# Antibody mutants at a helical surface of TerB

The surface in question belongs to the tellurite resistance protein TerB from Rhodobacterales, possibly one domain of the full protein. It is formed by two helical stretches and a short loop, with aliphatic side chains interspersed among charged and polar ones. The binder is an antibody Fv.

Target sequence: MPFILALLGIIVTAYFWANRARNAGNVARDIVDMAGDVRLAARRFGFTRKANVHPVESIEDPDIAAASLAHAFVALDEMPSKDQQQIMLIQLRSVLRVDQETAQELLVLGTWLVNECGGPMPAITRIAKKLYRLQGASALEPVTEILTGIKKAEGEAMSQRQEEALSEIRTILRVR

Starting Fv: VH: EVQLVESGGGLVQPGGSLRLSCAASGFTLDFYLMSWVRQAPGKGLEWVSVIFSTGITYYADSVKGRFTISRHNSKNTLYLQMNSLRAEDTAVYYCARLLQDDNVWGQGTTVTVSS VL: DIVMTQSPSFLSASVGDRVTITCRASQGSIRKLAWYQQKPGKAPKLLIYAYSNLASGVPSRFSGSGSGTEFTLTISSLQPEDFATYYCQQQYGWYTLTFGQGTKLEIK

This is the structural model for those sequences.
């Protein structure tokens, strides 16, 4: 029985509850930290939060950045549905060549990173800039494959906000 | 339940062409990266080509310009069109879905390029 | 341009022995190192992924370790069904795969 899969289920449930509490009023950000499983996911990838810098600056594995961009992209207009989460997992596993457990933990950490950026659109800009520093322009193709693959699997066209986000990602990753 | 079955191998003269097919069952081929990997007699494994879920393709340098990977979504079938075949293309050709923790391989189809 | 070199290329051992196969990369930047088992006439079977994780259904006598440019596959107590050729495989970038030349293991 995979312990990490059970913990991921708990993390996803706790994250939805924290989000609902946020809608009912101001809830301390420590509800996300109470899940504890963001810290466990971070440990798995060797993600060490550095004091006095934004958490995005601590990203050293480009897979973390790519998964964070996938979550931010899907979340631009609405909270990701269960079906959208499964579609993201398939694309991460296929394009990044990570196992199911790793893809789930990448999304846990990516969700937290997007929240630390203040939402999906600020996260797109900040995380794409970090990814460029890690991988340069070569990151554009796999990120584009993940994002367009998600929309193909959904059978949905990109929203205007999603098209703007993809254009911003292309600008950042192509040198400028 | 998940299965890949290759077909279309055979004997062909240098300079000839073959098209390999790979029928997938138990999953939707169009949602995954799909690969061809080959193995020459008595030799190791060599990656040949990949097609992404979006249709973008990549090839090993040894086959670039001569081989074309493609798929037919309604038939759930992957293809490898091999043109301008050379003796060194003689191998067992496998189609594969190569996730990190979950690999699906076909049984392979043999291509022999000989005068 | 990364070459994966396995040693030894050939190994003969008895049932119950501990065997170790080494895979060395010509350069750093290895991503997602895996080990495969292949028996004659069969497709490769995944044994180890991401350096040290056992694939589903693989016996615990198999283990993987290593980092940087040097990686090992260990079989702690060799069984008759372990007669096979073993390959390491790495991913360079996001889609390029490179395999080692193989290690043939014969059981005496």
């Amino acid at each position: 029985m995979p312990f990490i899969l059970a913990l991921l289920g708990i993390i996803v449930t706790a994250y939805f509850w924290a989000n609902r509490a946020r809608n009912a009023g101001n809830v301390a950000r420590d509800i996300v930290d109470m899940a504890g499983d963001v810290r466990l996911a971070a440990r798995r990838f060797g993600f060490t939060r550095k004091a006095n810098v934004h958490p995005v600056e601590s990203i050293e594995d480009p897979d973390i950045a790519a998964a964070s961009l996938a979550h931010a992209f899907v979340a631009l207009d609405e909270m990701p549905s269960k079906d959208q989460q499964q579609i993201m997992l398939i694309q991460l596993r296929s394009v990044l060549r990570v196992d199911q457990e790793t893809a789930q933990e990448l999304l846990v950490l990516g969700t937290w990173l997007v929240n630390e950026c203040g939402g999906p659109m600020p996260a797109i800009t900040r995380i794409a800039k970090k990814l460029y520093r890690l991988q340069g322009a070569s990151a554009l193709e796999p990120v584009t494959e993940i994002l367009t693959g998600i929309k193909k699997a959904e059978g949905e066209a990109m929203s205007q906000r999603q098209e703007e986000a993809l254009s911003e990602i292309r600008t950042i990753l192509r040198v400028r | 339940e998940v299965q890949l079955v290759e077909s279309g191998g055979g004997l062909v003269q240098p300079g000839g062409s073959l098209r390999l097919s790979c029928a997938a069952s138990g999953f939707t081929l169009d949602f995954y990266l799909m690969s061809w990997v080959r193995q020459a007699p008595g030799k190791g494994l060599e990656w040949v080509s990949v097609i992404f879920s979006t249709g973008i393709t990549y090839y090993a340098d040894s086959v670039k310009g001569r081989f074309t990977i493609s798929r037919h979504n309604s038939k759930n079938t992957l293809y490898l069109q091999m043109n301008s075949l050379r003796a060194e293309d003689t191998a067992v050709y496998y189609c594969a879905r190569l996730l990190q923790d979950d690999n699906v391989w076909g049984q392979g189809t043999t291509v022999t390029v000989s005068s | 341009d990364i070459v994966m070199t396995q040693s030894p290329s050939f190994l003969s051992a008895s049932v119950g022995d501990r065997v170790t196969i080494t895979c060395r990369a010509s350069q750093g930047s290895i991503r997602k190192l895996a080990w495969y088992q292949q028996k004659p006439g069969k497709a490769p079977k995944l044994l180890i992924y991401a350096y040290s994780n056992l694939a589903s259904g693989v016996p615990s006598r198999f283990s993987g370790s290593g980092s940087g440019t040097e990686f090992t596959l260990t079989i702690s107590s060799l069984q008759p069904e372990d007669f096979a050729t073993y390959y390491c495989q790495q991913q360079y970038g996001w889609y390029t795969l490179t395999f080692g030349q193989g290690t043939k293991l014969e059981i005496k």

Every structure and outcome here is predicted, and none has been tested experimentally. Numbering runs sequentially along each chain and follows no antibody scheme. Binder residues are labelled heavy-chain or light-chain, and their contact partners belong to the target. Each mutant is built on the running best and compared with it.

## 1. Heavy-chain T54S and I56L

Both positions lie in CDR-H2. The starting Fv has no reliable placement on the target, so we cannot say what they touch.

Carrying both mutations, the binder is predicted to attach much more firmly, and this becomes the running best. Heavy-chain S54 hydrogen-bonds to target E145 through both side chain and backbone and lies against T148, while heavy-chain L56 only grazes E145. A small hydroxyl probably suits this spot beside a carboxylate, though neither mutation is tested alone.

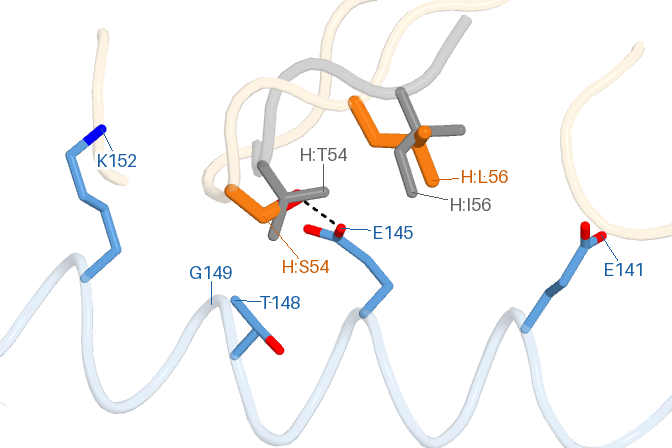
Heavy-chain T54S and I56L near target E145 and T148, with old side chains in gray, new ones in orange and target residues in blue. Dashes in these pictures mark polar contacts in a single prediction; the text follows the consensus of the predictions, so the two can differ.

## 2. Heavy-chain Y32A and L33Y

In CDR-H1, heavy-chain Y32 rests on target I90, and heavy-chain L33 on S94 and R97.

If these mutations were made, binding would probably be severely compromised, so neither is kept. The Fv no longer docks convincingly. Alanine could uncover I90, and a rigid ring may fit poorly where the leucine sits.

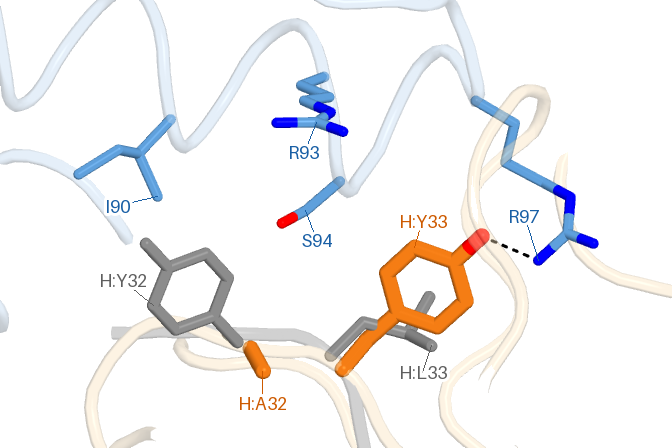
Heavy-chain Y32A and L33Y with target I90, S94 and R97.

## 3. Heavy-chain Y58K, light-chain R31F and K32H

Heavy-chain Y58, in CDR-H2, brushes target E141. In CDR-L1, light-chain R31 and K32 both form salt bridges with D63, and the lysine also lies along R97 and hydrogen-bonds to the L96 backbone.

The three together are predicted to lower affinity sharply and are dropped. No dependable pose remains. Removing the positive charges facing D63 is a plausible cause, but the tyrosine's loss could contribute.

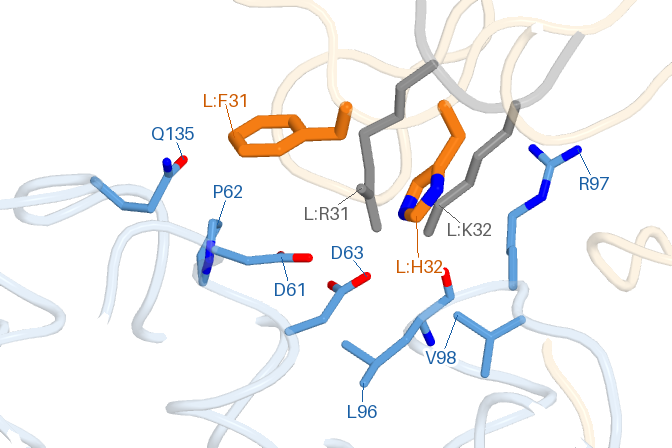
Light-chain R31F and K32H with target D63, L96 and R97.

## 4. Heavy-chain L99V and light-chain Q91L

Heavy-chain L99, in CDR-H3, sits against target R93 and S94. Light-chain Q91, in CDR-L3, contacts R97.

Applied to this binder, the pair yields a looser predicted complex and is set aside. The valine reaches only R93, while the new leucine still meets R97. Elsewhere, heavy-chain Q100 loses a hydrogen bond to the D99 backbone, and light-chain R31 its salt bridge. Valine may be too short, and leucine cannot hydrogen-bond to the arginine.

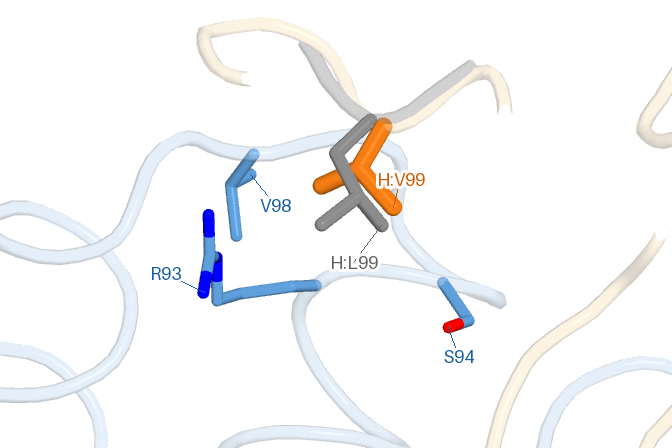
Heavy-chain L99V with target R93 and S94.

## 5. Heavy-chain Y58L, light-chain W94Y and L97Q

Heavy-chain Y58 just reaches target E141. In CDR-L3, light-chain W94 spans V95, E141, P142 and E145, and light-chain L97 leans on R97.

This binder is a weaker predicted hit than the running best, which stands. Light-chain Y94 contacts only L96 and P142, the glutamine scarcely meets R97, and heavy-chain L58 makes no consistent contact. CDR-H2 also loses backbone hydrogen bonds to E145. The smaller ring seems unable to bridge the helices as tryptophan does.

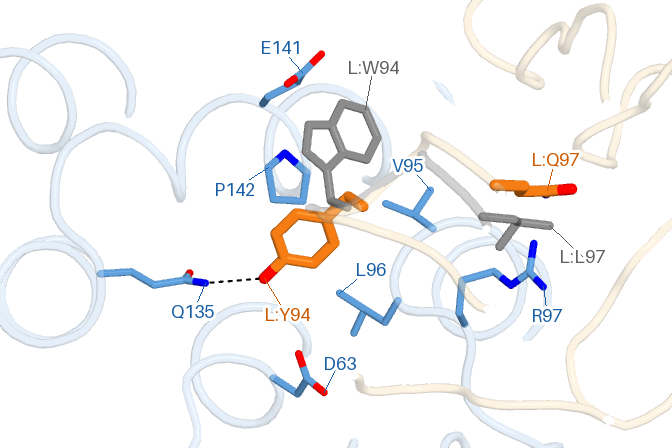
Light-chain W94Y and L97Q with target V95, L96, R97 and P142.

## 6. Heavy-chain L33Y and light-chain W94Y

Heavy-chain L33 lies on target S94 and R97, and light-chain W94 covers V95, E141, P142 and E145.

Introduced together, these mutations are a major setback for predicted binding and are discarded. The placement becomes unreliable, as in the other mutant with heavy-chain L33Y. That casts suspicion on this tyrosine, although light-chain W94Y has also appeared in a weaker design.

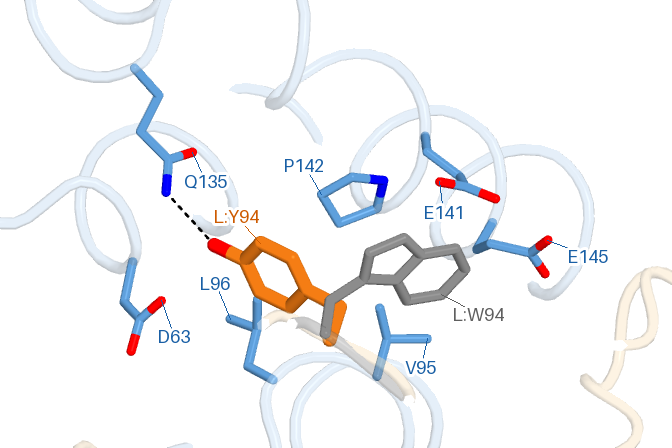
Light-chain W94Y with target V95, E141, P142 and E145.

## 7. Heavy-chain L29F and Q100Y, light-chain L97Y

Heavy-chain L29, in CDR-H1, has no regular target contact. Heavy-chain Q100, in CDR-H3, lies on target R97 and V98 and hydrogen-bonds to the backbone of R97 and D99. Light-chain L97 touches R97.

With these three, the binder is expected to attach more firmly, and it becomes the running best. Heavy-chain Y100 covers R97, V98 and D99, light-chain Y97 meets R97, and heavy-chain F29 stays off the target. Heavy-chain F31 gains contact with I87 and I90, and heavy-chain S53 trades its bond with E145 for one with Q91. Aromatic faces around the arginine may outweigh the lost polar contacts, including light-chain R31's salt bridge, but the credit cannot be divided.

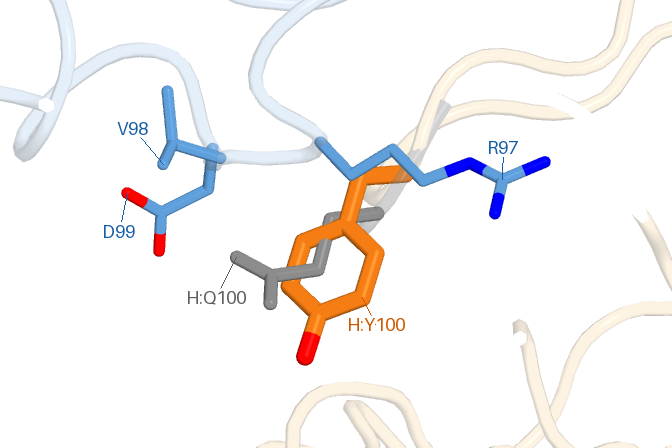
Heavy-chain Q100Y with target R97, V98 and D99.

## 8. Heavy-chain F52V and Y100D

Heavy-chain F52, in CDR-H2, presses on target V95 and E145. Heavy-chain Y100 covers the loop from R97 to D99.

Were both replaced, binding would probably suffer badly, so the rings stay. The mutant has no trustworthy pose. Both new side chains offer less surface, and the aspartate may be repelled by target D99.

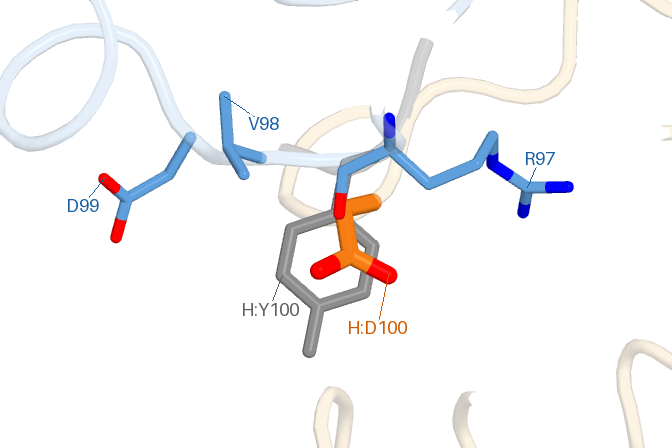
Heavy-chain Y100D with target R97, V98 and D99.

## 9. Heavy-chain Y58N and light-chain K32R

Heavy-chain Y58 now hydrogen-bonds to target E141. Light-chain K32 lies along R97 and bonds to the backbone of L96 and R97.

According to the model, this pair greatly lowers affinity, and it is not retained. The asparagine falls out of contact. The arginine keeps its hold on R97 and gains a salt bridge with D63, but loses L96, while light-chain Y95 and T96 lose their backbone bonds to R97. The new salt bridge apparently cannot make up for these losses.

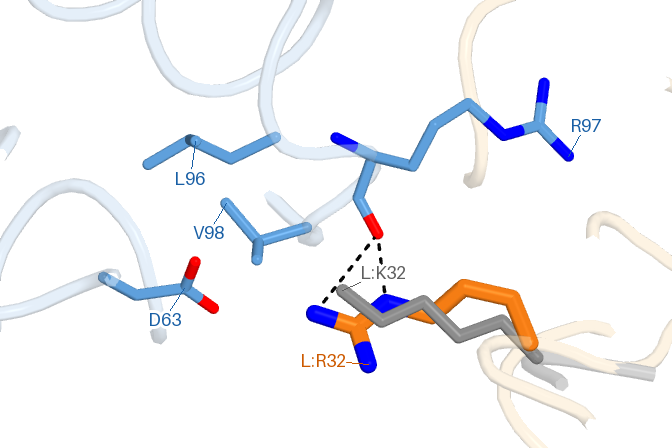
Light-chain K32R with target D63, L96 and R97.

## 10. Heavy-chain S53Q and light-chain W94L

Heavy-chain S53, in CDR-H2, hydrogen-bonds to target Q91 and sits against G149. Light-chain W94 covers its patch between the helices and makes a backbone bond to R97.

These mutations yield a far looser binder in the prediction and are left behind. The glutamine preserves the serine's contacts, but heavy-chain F31 loses its backbone bond to Q91. The leucine keeps the bond to R97 yet packs only against P142, and light-chain Y95 and T96 release their bonds to R97. Again, the breadth of the indole appears to matter.

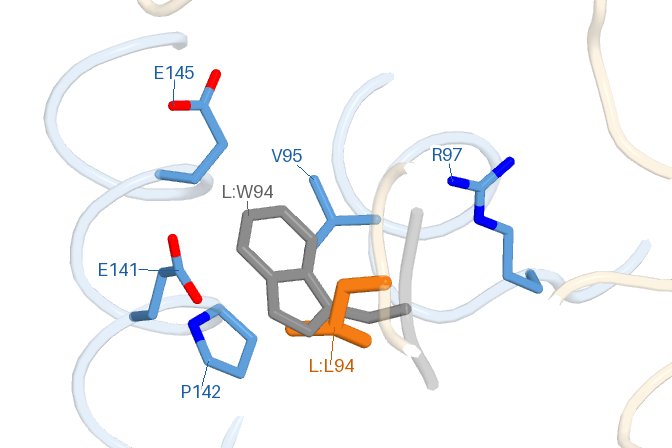
Light-chain W94L with target V95, R97, E141, P142 and E145.

## 11. Heavy-chain S54T, light-chain Y92F and Y95F

Heavy-chain S54 bonds to target E145 and touches T148. In CDR-L3, light-chain Y92 skims R97, and light-chain Y95 bonds to it through the backbone.

The triple mutant is a much weaker predicted hit than the running best and goes no further. Threonine keeps the side-chain bond to E145 but loses the backbone one. Light-chain F92 leaves the target, and light-chain F95 contacts E141 and P142 instead of R97. Salt bridges from CDR-L1 to D63 return without rescuing it. Threonine's extra methyl may disturb CDR-H2, consistent with the first mutant, though the missing tyrosine hydroxyls could matter too.

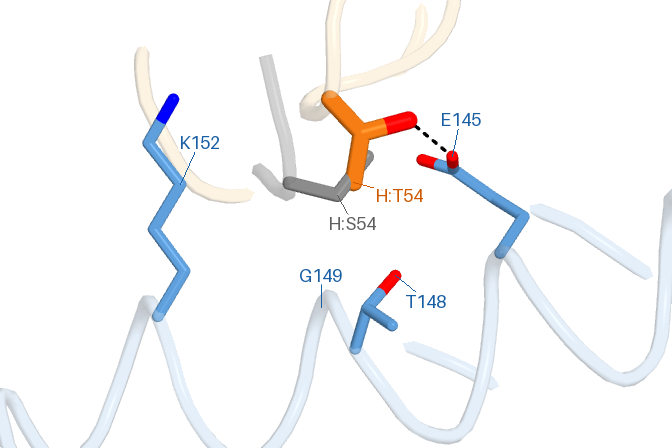
Heavy-chain S54T with target E145 and T148.

## 12. Heavy-chain F31Y and S53A

Heavy-chain F31, in CDR-H1, lies across target Q86, I87, I90 and A153, with a backbone bond to Q91. Heavy-chain S53 contacts Q91 and G149.

Introduced into this binder, the pair improves predicted binding and gives the new running best. The tyrosine keeps all those contacts except Q86. The alanine gives up a hydrogen bond and only lightly touches Q91, E145, G149 and K152. The contacts do not explain the gain.

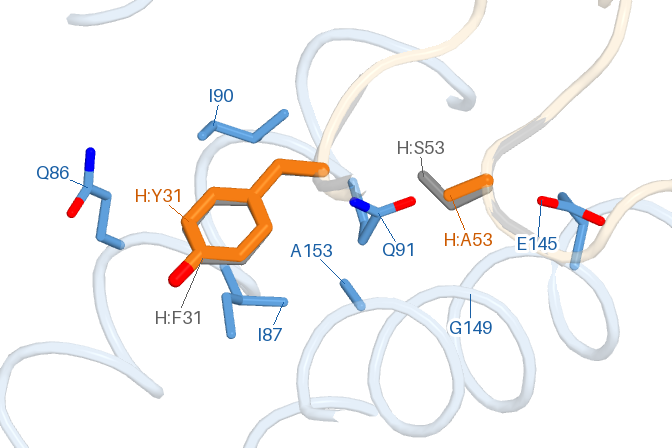
Heavy-chain F31Y and S53A with target I87, I90, Q91, G149 and A153.

## 13. Heavy-chain D30S and F52H

Heavy-chain D30, in CDR-H1, is at the edge of contact with target A153. Heavy-chain F52 rests on V95 and E145.

Carrying these mutations, the binder is predicted to attach less firmly, so the running best is unchanged. The serine bonds to the A153 backbone, and the histidine bonds to E145 but leaves V95. Heavy-chain S54 loses its backbone bond to E145, perhaps because histidine competes for the same glutamate.

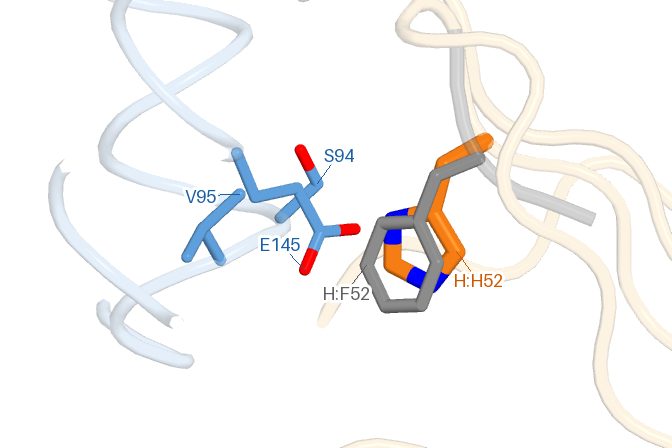
Heavy-chain F52H with target V95 and E145.

## 14. Heavy-chain F52H and D102E

Here the change at heavy-chain F52, over target V95 and E145, accompanies one at heavy-chain D102 in CDR-H3, which hardly reaches R93.

If both were made, binding would probably be compromised, and neither is adopted. The longer glutamate forms a salt bridge with R93. However, histidine again abandons V95, heavy-chain S54 again loses its backbone bond, and CDR-L3 loses bonds to R97. Any benefit from the charge pair seems outweighed.

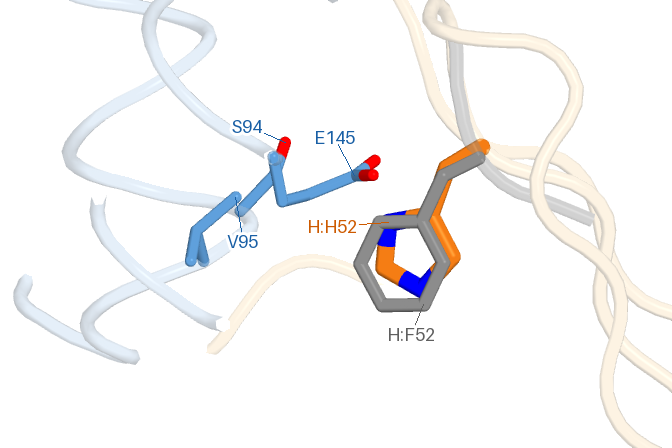
Heavy-chain F52H beside target S94, V95 and E145.

## 15. Heavy-chain F52H and light-chain Y51A

Heavy-chain F52 contacts target V95 and E145, whereas light-chain Y51, in CDR-L2, has no persistent contact.

Per the model, this combination probably lowers affinity, and it is passed over. The alanine also stays clear of the target. Histidine repeats its exchange of V95 for a bond to E145, with backbone bonds lost from heavy-chain S54 and CDR-L3. The same pattern with three different partners makes histidine the likely cause.

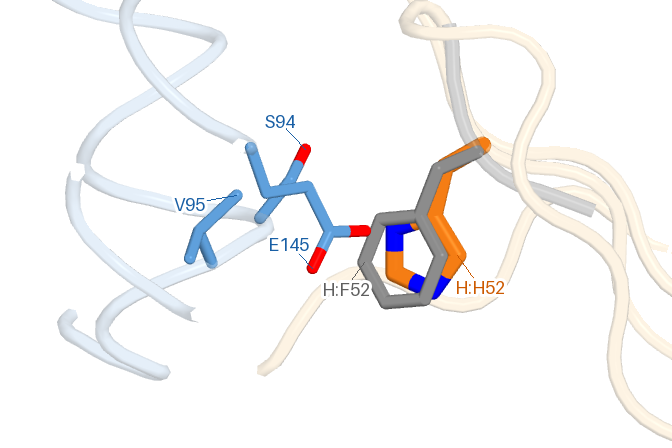
Heavy-chain F52H with target V95 and E145 nearby.

## 16. Heavy-chain L33R and F52L

Heavy-chain L33 now touches only target S94, and heavy-chain F52 still covers V95 and E145.

Together these mutations yield a binder predicted to be about equivalent to the running best, which is retained. The arginine keeps S94 despite approaching the like charge of R97, and its flexibility may let it fit where tyrosine seemingly cannot. The leucine contacts E145 but not V95. Losing V95 is therefore unlikely to be histidine's whole problem, and leucine notably spares the backbone bond from heavy-chain S54.

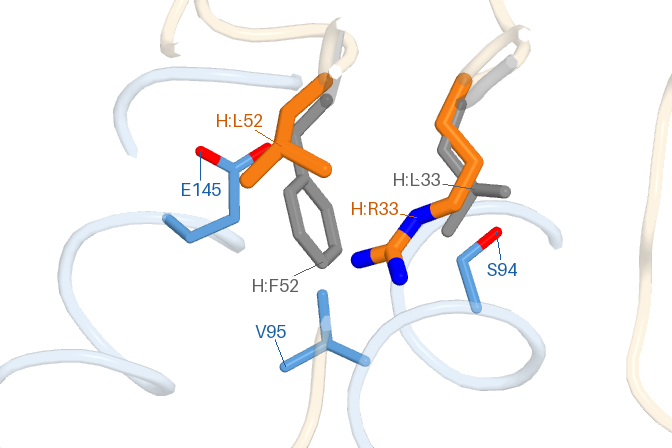
Heavy-chain L33R and F52L with target S94, V95 and E145.

## 17. Heavy-chain Y31R and light-chain Y49F

Heavy-chain Y31 covers target I87, I90 and A153 and makes a backbone bond to Q91. Light-chain Y49, in the framework, rests against D99.

This binder is a comparable predicted hit and does not displace the running best. Arginine preserves the tyrosine's contacts and adds a salt bridge with D83, while phenylalanine still meets D99. The arginine's aliphatic stem can apparently stand in for the ring, and the light-chain hydroxyl seems dispensable.

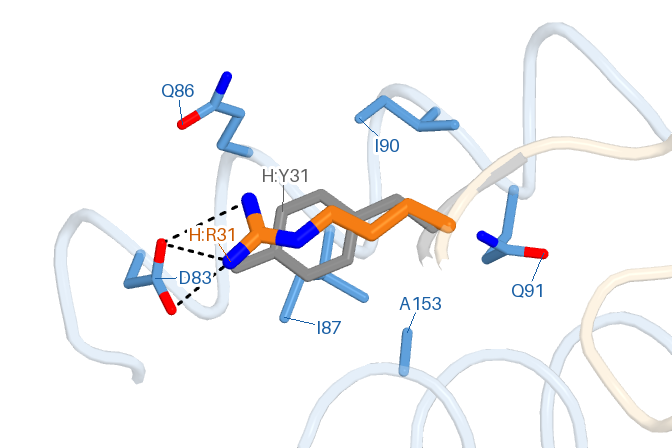
Heavy-chain Y31R with target D83, I87, I90, Q91 and A153.

## What this surface wants

The best design overall is mutant 12, which has a confidently modelled interface and far better predicted binding than the start. It carries heavy-chain L29F, F31Y, S53A, T54S, I56L and Q100Y, plus light-chain L97Y.

Final Fv: VH: EVQLVESGGGLVQPGGSLRLSCAASGFTFDYYLMSWVRQAPGKGLEWVSVIFASGLTYYADSVKGRFTISRHNSKNTLYLQMNSLRAEDTAVYYCARLLYDDNVWGQGTTVTVSS VL: DIVMTQSPSFLSASVGDRVTITCRASQGSIRKLAWYQQKPGKAPKLLIYAYSNLASGVPSRFSGSGSGTEFTLTISSLQPEDFATYYCQQQYGWYTYTFGQGTKLEIK

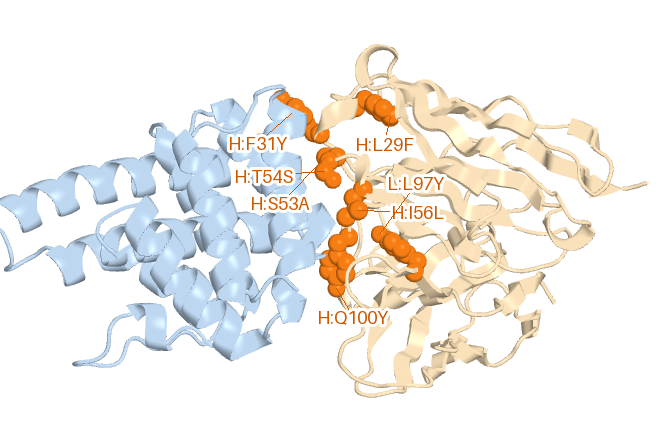
The final complex, with the target in pale blue, the binder in pale orange and side chains that differ from the start as orange spheres.

The predictions favor enclosing target R97 and its loop. Tyrosines at heavy-chain 100 and light-chain 97 provide packing, while light-chain K32, Q91 and the CDR-L3 backbone provide hydrogen bonds. Alongside, heavy-chain D101 pairs with target R93.

On the helices, they favor tryptophan at light-chain 94 across target V95 and P142, and a sizeable nonpolar side chain at heavy-chain 52. Serine at heavy-chain 54 and tyrosine at heavy-chain 58 supply hydroxyls to target E145 and E141, with a small residue at heavy-chain 53. Heavy-chain 31 needs enough length to cover target I87 and I90, supported by heavy-chain Y32, and leucines at heavy-chain 33 and 99 meet target S94.

Since mutations come in groups, the cautions are inferences. The predictions argue against histidine at heavy-chain 52, tyrosine at heavy-chain 33, a smaller residue at light-chain 94, and replacing light-chain K32 or heavy-chain Y58. Above all, they discourage gaining a peripheral salt bridge at the cost of the hydrogen bonds around target R97 and E145.